# Sequence changes in a minibinder against a bacterial (2Fe-2S)-binding protein

Target, a bacterial (2Fe-2S)-binding protein: MEPGDELCLCFHVTRRKVENFIRVERPVRAAQLAECYGAGTGCGWCRPYLKRLFEAAERQADAELPSADQYARGRTNYVRQGRGNPPPGATPIDG

Starting binder: SEAELAEKEIEVLRVLIELIRMGRAGRSPEEIERKLEELDQRVFEFIQVARKLGRGVKPYVEEIEEAMRRALRELGPEYARDIYIAARMLRRVL

Computed backbone of the complex, before any changes:
């Protein structure tokens, strides 16, 4: 996943925006990433990955995230399984 | 279903009641923080059901918001940010 790729496909929050938020705003719990444009509060697909980014930053390490294509396909399966409900304006799941 | 929404509401309220008790008892920051992570997850789960149902959610949201105000009073300012985030997430379904 590149810095310009969207981590939260529901509210269109890029990996770069999340990483910058962590560096500048210094959240103390992963749930506080929701202050970054609502990240993690849509369908929920990105919540484990937001936690990975948060925890990697605590270790001063890079987080390993899937490619944008693998990520979007994973979200499609997640939503089709009924595990999350994207809000209006979210990136549509691929049919 | 509305029954599923009521079940998720009960879980959110349970966590909030536990937070109130922890604040009153002076529990360690580690214990409170772990419970706040649980609050975030339970509110997220409530929201998924509320978004799917699409109607009749306001009374449940108002009940949870009242419990959140109580938790805020008992936990103090160092945890207020987390309560406000949960409350903001909750209101997005109205």
């Amino acid at each position: 996943m590149e810095p310009g790729d969207e981590l939260c496909l529901c509210f269109h929050v890029t990996r770069r925006k999340v990483e910058n938020f962590i560096r500048v705003e210094r959240p103390v719990r992963a749930a506080q990433l929701a202050e970054c444009y609502g990240a993690g509060t849509g369908c929920g697909w990105c919540r484990p990955y937001l936690k990975r980014l948060f925890e990697a930053a605590e270790r001063q390490a890079d987080a390993e995230l899937p490619s944008a294509d693998q990520y979007a396909r994973g979200r499609t399966n997640y939503v089709r399984q009924g595990r999350g409900n994207p809000p209006p304006g979210a990136t549509p799941i691929d049919g | 279903s509305e029954a599923e929404l009521a079940e998720k509401e009960i879980e959110v309220l349970r966590v909030l009641i536990e937070l109130i008790r922890m604040g009153r008892a002076g529990r360690s920051p580690e214990e409170i923080e772990r419970k706040l992570e649980e609050l975030d997850q339970r509110v997220f789960e409530f929201i998924q059901v509320a978004r799917k149902l699409g109607r009749g959610v306001k009374p449940y949201v108002e009940e949870i918001e009242e419990a959140m105000r109580r938790a805020l009073r008992e936990l103090g300012p160092e945890y207020a940010r987390d309560i406000y985030i949960a409350a903001r997430m909750l209101r997005r379904v109205l």

Every structure and every effect on binding here is a computational prediction, not a measurement.

## Design 1: Q41H, E78R, R81P, R92V

Together, Q41H, E78R, R81P and R92V greatly weaken predicted binding, so the starting binder remains the incumbent. No reliable complex emerges. Originally, binder Q41 hydrogen-bonds to target R47, and binder R81 engages target Q32 and E35. Proline cannot replace arginine's polar contacts and may distort helix 4, but its effect is not isolated.

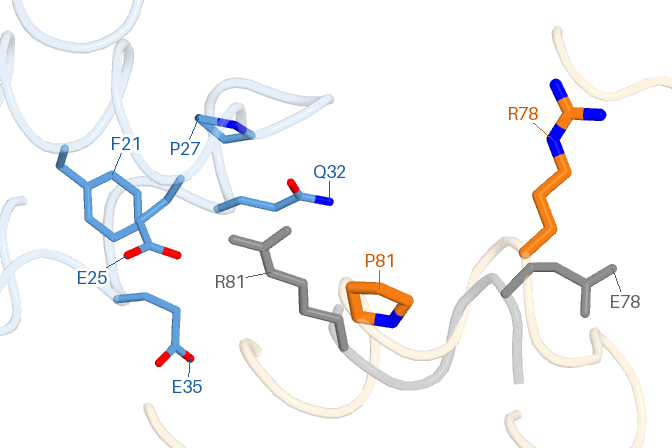
R81P and E78R near target Q32 and E35, with old side chains gray, new ones orange and target residues blue. Only one of the repeated predictions is pictured each time, with dashes for its possible hydrogen bonds; the description keeps to bonds found in a majority of the models.

## Design 2: Q48N

Swap in Q48N and the modelled binding ends up weaker. On helix 2, binder Q48 hydrogen-bonds to the backbone of target loop residues G42 and N85. Asparagine keeps target N85 and gains R83 but loses G42, suggesting that it is too short to bridge the two loops.

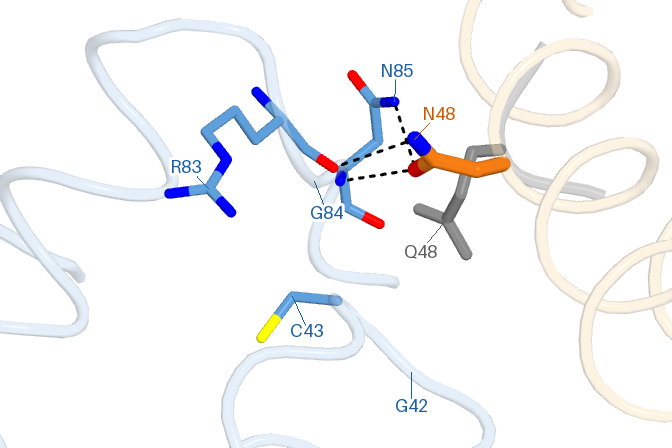
Q48N with target G42, R83 and N85.

## Design 3: F44Q, E78D, R81K, R92E

If F44Q, E78D, R81K and R92E are tested together, they should come out far behind the incumbent. The binder's placement becomes uncertain. Losing the binder's F44 ring, which lies against target C43, G44 and R47, is one plausible cause among several.

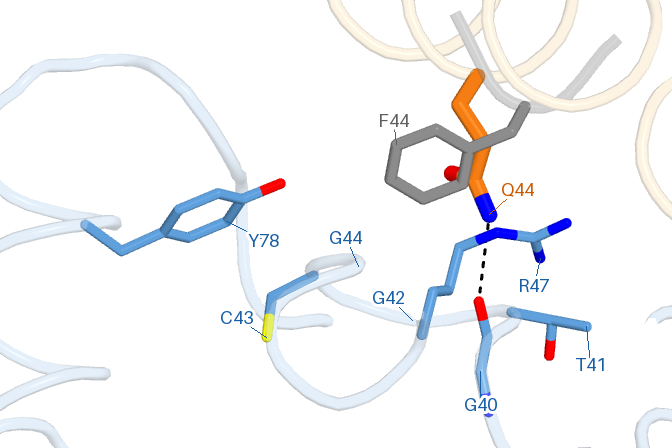
F44Q with target C43, G44 and R47.

## Design 4: R92Q

With R92Q, the binder is expected to hold the target more avidly, and this becomes the incumbent. On helix 4, binder R92 only grazes target F11, G38 and T41. Glutamine hydrogen-bonds to T41, so a shorter, neutral amide seems to suit this loop.

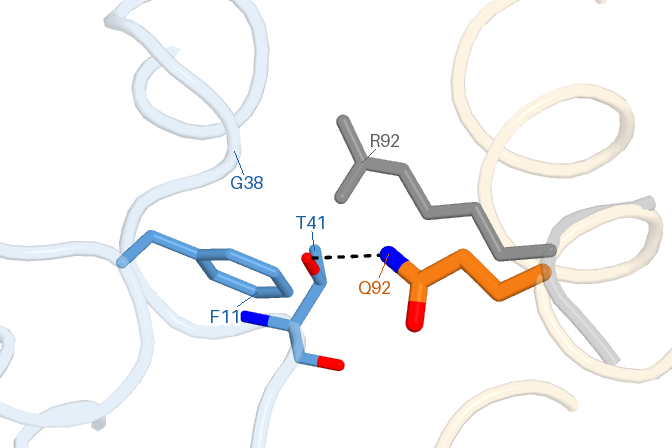
R92Q with target F11, G38 and T41.

## Design 5: R51F

R51F weakens predicted binding and is dropped. Binder R51, on helix 2, hydrogen-bonds to the backbone of target T41, G42 and N85 and rests against N85 and P87. Phenylalanine retains only the packing against N85. The likely cost is that its ring cannot donate hydrogen bonds to backbone carbonyls.

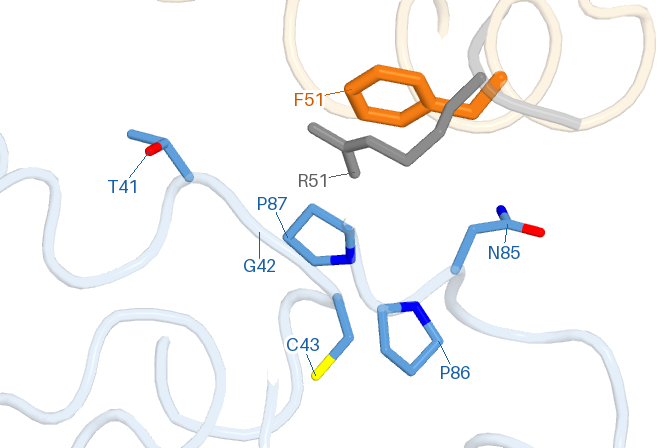
R51F with target T41, G42, N85 and P87.

## Design 6: Q92V

Swap in Q92V and computed binding is much weaker. The hydrogen bond to target T41 disappears, and the short, nonpolar valine finds no lasting contact. This supports a role for glutamine's reach and polarity, and binder Q92 stays.

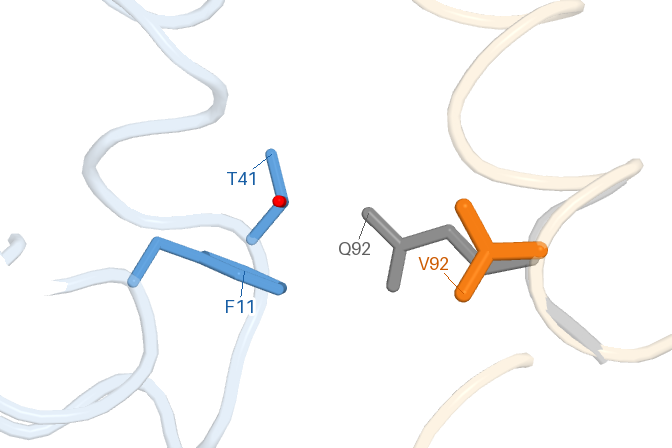
Q92V with target F11 and T41.

## Design 7: V12A

V12A is predicted to come out about level with the incumbent. Neither residue at this helix 1 position keeps contact with the target, which probably explains the tolerance. The change is not kept.

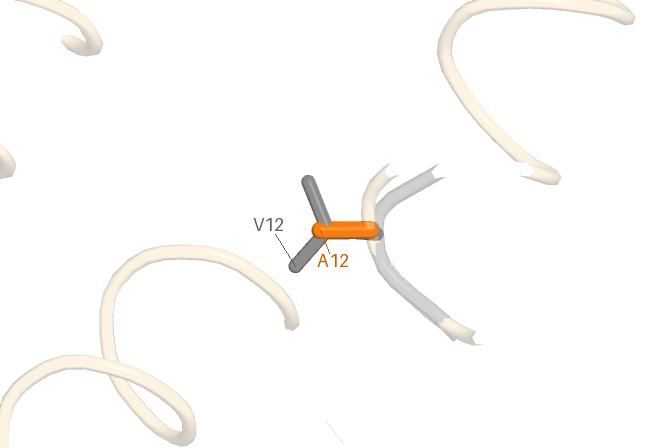
V12A, with no target residue near enough to draw.

## Design 8: E33Y, K52S, R81Y, Q92K

With E33Y, K52S, R81Y and Q92K, the binder is expected to bind far less avidly. Both tyrosines still touch the target, but the salt bridges from binder E33 to target R29 and from binder R81 to target E35 vanish, as do hydrogen bonds from the changed positions to target Q32 and T41. A new salt bridge from binder R88 to target E35 apparently cannot compensate. The incumbent stands.

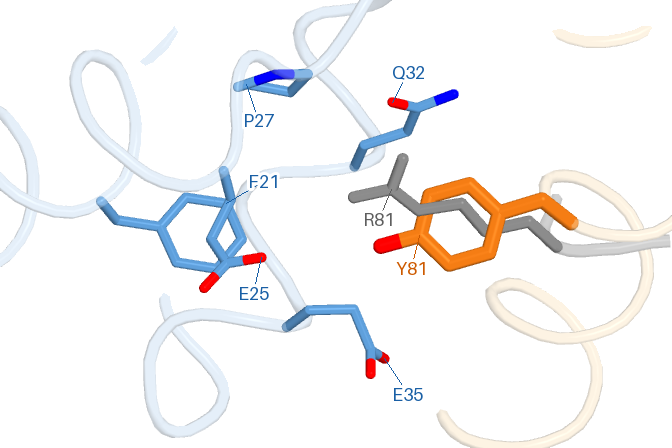
R81Y with target Q32 and E35.

## Design 9: Q41K

Q41K weakens modelled binding and is set aside. Binder Q41, on helix 2, hydrogen-bonds to target R47, whereas lysine hardly reaches it. Repulsion between the two positive charges is a reasonable explanation.

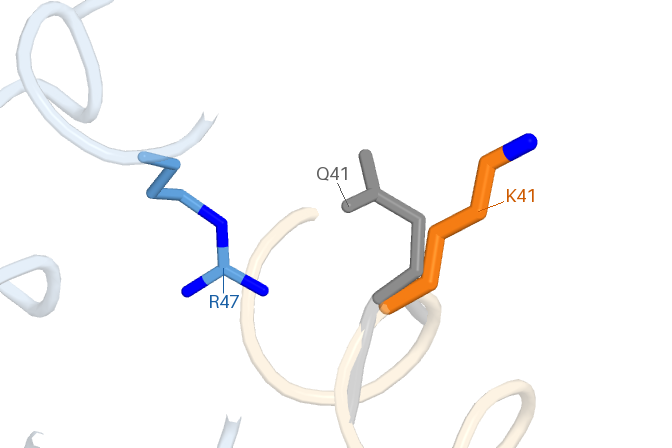
Q41K with target R47.

## Design 10: Q48R, R51P, E78K, D82N

Swap in Q48R, R51P, E78K and D82N and predicted binding falls sharply, leaving no dependable pose. In the incumbent, Q48 and R51 grip the target's loop backbone, and D82 forms a salt bridge with target R29. Disturbing these contacts or putting proline in helix 2 could each contribute.

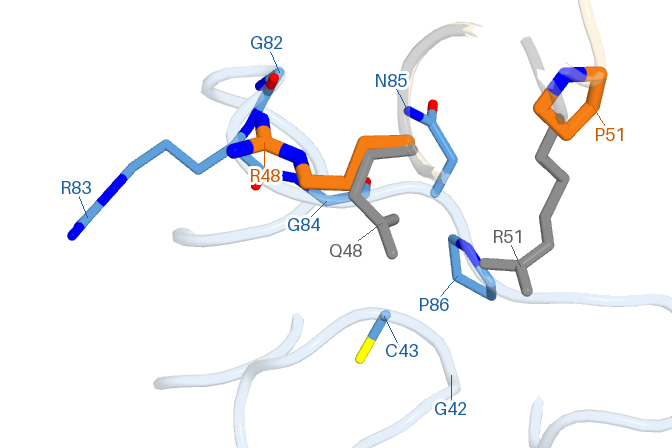
R51P and Q48R laid onto the incumbent's pose, near target G42 and N85.

## Design 11: F44D, K52L, D82S, I85R

If tested, F44D, K52L, D82S and I85R should trail the incumbent by a wide margin. No trustworthy complex forms. Charges replace two packing residues, binder F44 and I85 (the latter against target Q32 and E35), and target R29 loses an acidic partner. These possible costs cannot be separated.

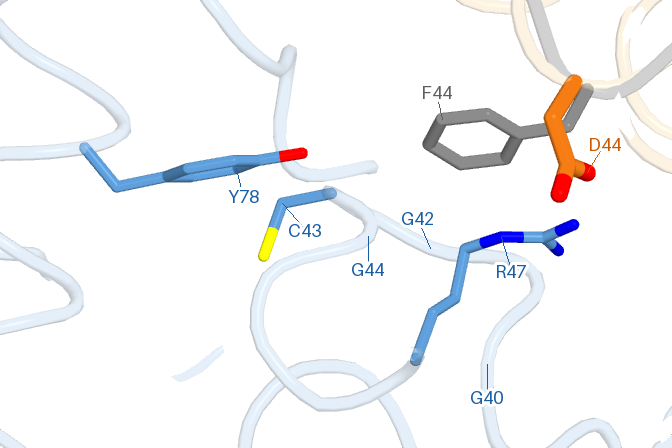
F44D laid onto the incumbent's pose, near target C43, G44 and R47.

## Design 12: E7A, E33S, Y79V, Y84K

With E7A, E33S, Y79V and Y84K, the binder is predicted to bind more avidly, and all four join R92Q in the incumbent. Binder position 33 trades its salt bridge and packing with target R29 for a hydrogen bond. Binder L36 and E37 now settle against R29, and E37 gains a hydrogen bond to the backbone of target A30. The smaller serine may let helix 2 sit closer. The other three new residues make no persistent target contact, but no single change can be credited.

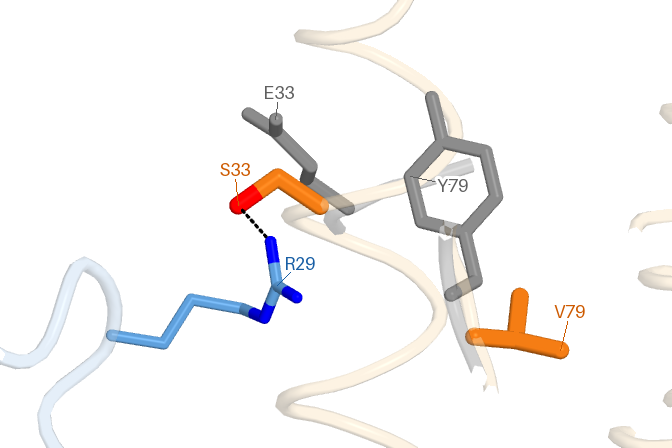
E33S and Y79V with target R29.

## Design 13: L36S

L36S greatly weakens predicted binding, so leucine stays. Binder L36 leans on target R29, which serine only brushes. Neighboring binder E37 also loses its hydrogen bonds to the backbone of target A30 and A31, suggesting that leucine's bulk helps seat this stretch of helix.

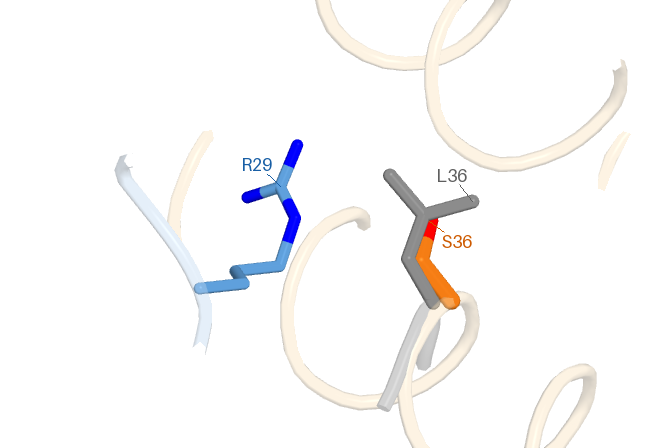
L36S with target R29.

## Design 14: V15A, S33E, A86L, Q92R

Swap in V15A, S33E, A86L and Q92R and modelled binding ends up far weaker. Binder R92 hydrogen-bonds to target T41 here, so that bond alone is not enough. Binder E33 touches target R29 without serine's hydrogen bond, and binder E37 loses its hold on target R29, A30 and A31. This fits a preference for serine at 33, although the changes at 15 and 86 could act indirectly.

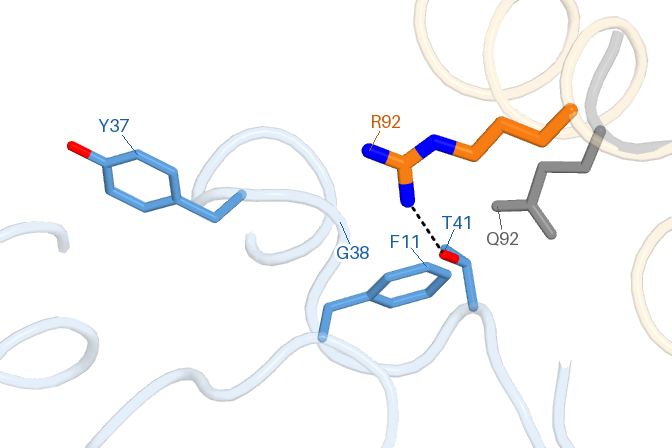
Q92R with target F11 and T41.

## Design 15: V79Y

V79Y is expected to finish roughly even with the incumbent, which keeps valine. Valine makes no stable target contact and the restored tyrosine only skims target R29. Y79V therefore probably contributes little to design 12.

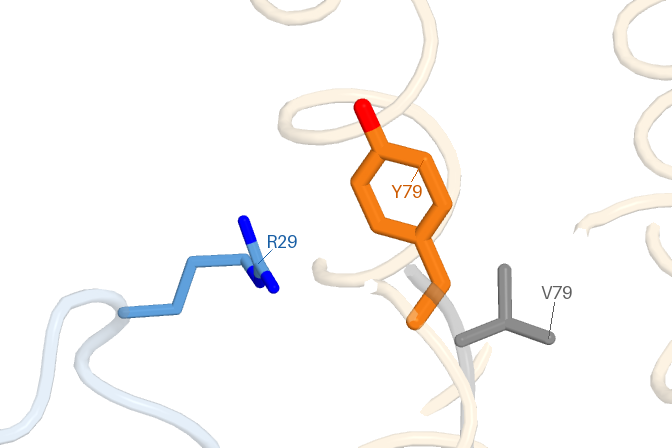
V79Y with target R29.

## Design 16: E37W

With E37W, the binder is predicted to bind much less avidly, and glutamate stays. Binder E37 lies against target R29 and hydrogen-bonds to the backbone of A30 and A31. Tryptophan merely presses against the two alanines. A carboxylate probably suits the exposed backbone NH groups at the start of this target helix.

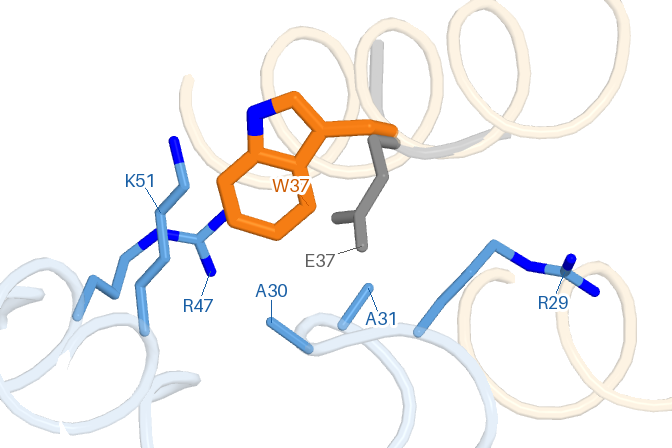
E37W with target R29, A30 and A31.

## Design 17: E37F, K52Y, E78F, I85Y

E37F, K52Y, E78F and I85Y together sharply weaken computed binding. The pose is too uncertain for contacts to explain why. Removing the binder's E37 carboxylate echoes design 16, and tyrosine at 85 might crowd target Q32 and E35.

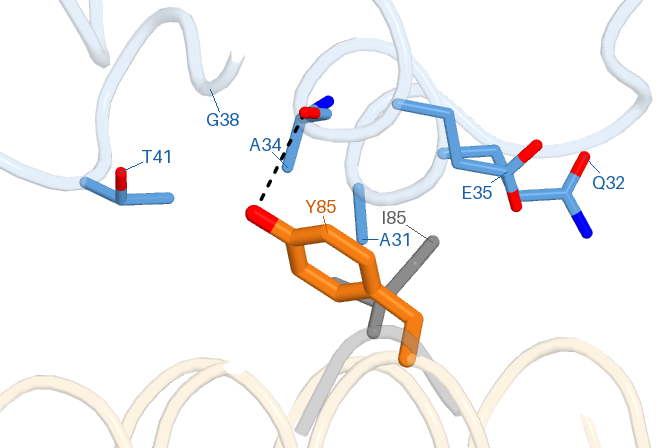
I85Y with target Q32 and E35.

## Design 18: Q41D, R51Y, E78D, R81H

Swap in Q41D, R51Y, E78D and R81H and predicted binding is far weaker. Binder D41 gains salt bridges to target R47 and K51, but the pose shifts. Binder Y51 has no lasting contact, and H81 only rests against target Q32. Contacts elsewhere with target R29, C43 and T41 also lapse, and the losses appear to outweigh the new charge pairs.

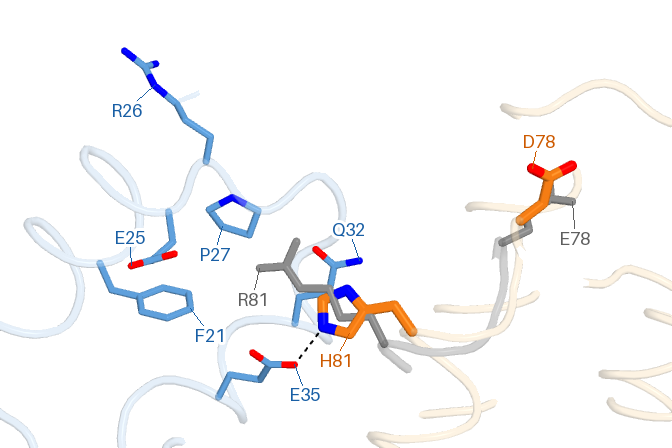
R81H and E78D with target Q32 and E35.

## Final design: E7A, E33S, Y79V, Y84K, R92Q

Design 12 is the best overall, with a confidently modelled interface and much stronger predicted binding than the starting binder.

Final binder: SEAELAAKEIEVLRVLIELIRMGRAGRSPEEISRKLEELDQRVFEFIQVARKLGRGVKPYVEEIEEAMRRALRELGPEVARDIKIAARMLRQVL

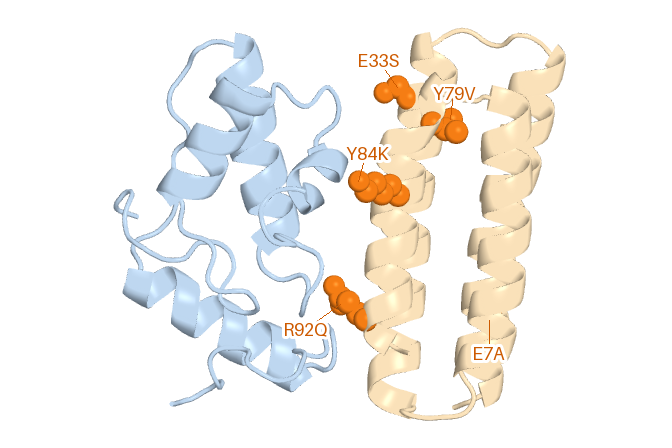
The final complex, with the target pale blue, the binder pale orange and side chains that differ from the start as orange spheres.

## What this target wants from a binder

The predictions favor an interface carried by binder helices 2 and 4. Around target R29, A30 and A31, they favor a bulky aliphatic L36, an acidic E37 and probably a small, polar S33. Target R47 takes an acid at binder 40 and prefers glutamine to lysine at 41, while the binder's aromatic F44 covers target C43 and G44. The backbone of target G42 and N85 suits long hydrogen-bond donors, binder Q48 and R51.

On helix 4, binder R81 and D82 pair with target E35 and R29, and both hydrogen-bond to target Q32. Binder I85 and M89 supply nonpolar packing, and Q92 offers target T41 a neutral amide. Support for binder positions 33, 40, 44, 81, 82, 85 and 89 rests on modelled contacts or combined changes only.

The predictions argue against trading hydrogen-bonding side chains for hydrophobic ones at binder 37, 51 or 92, shortening 36 or 48, and placing a positive charge at 41. Prolines in the interface helices also look risky, though none is tried alone.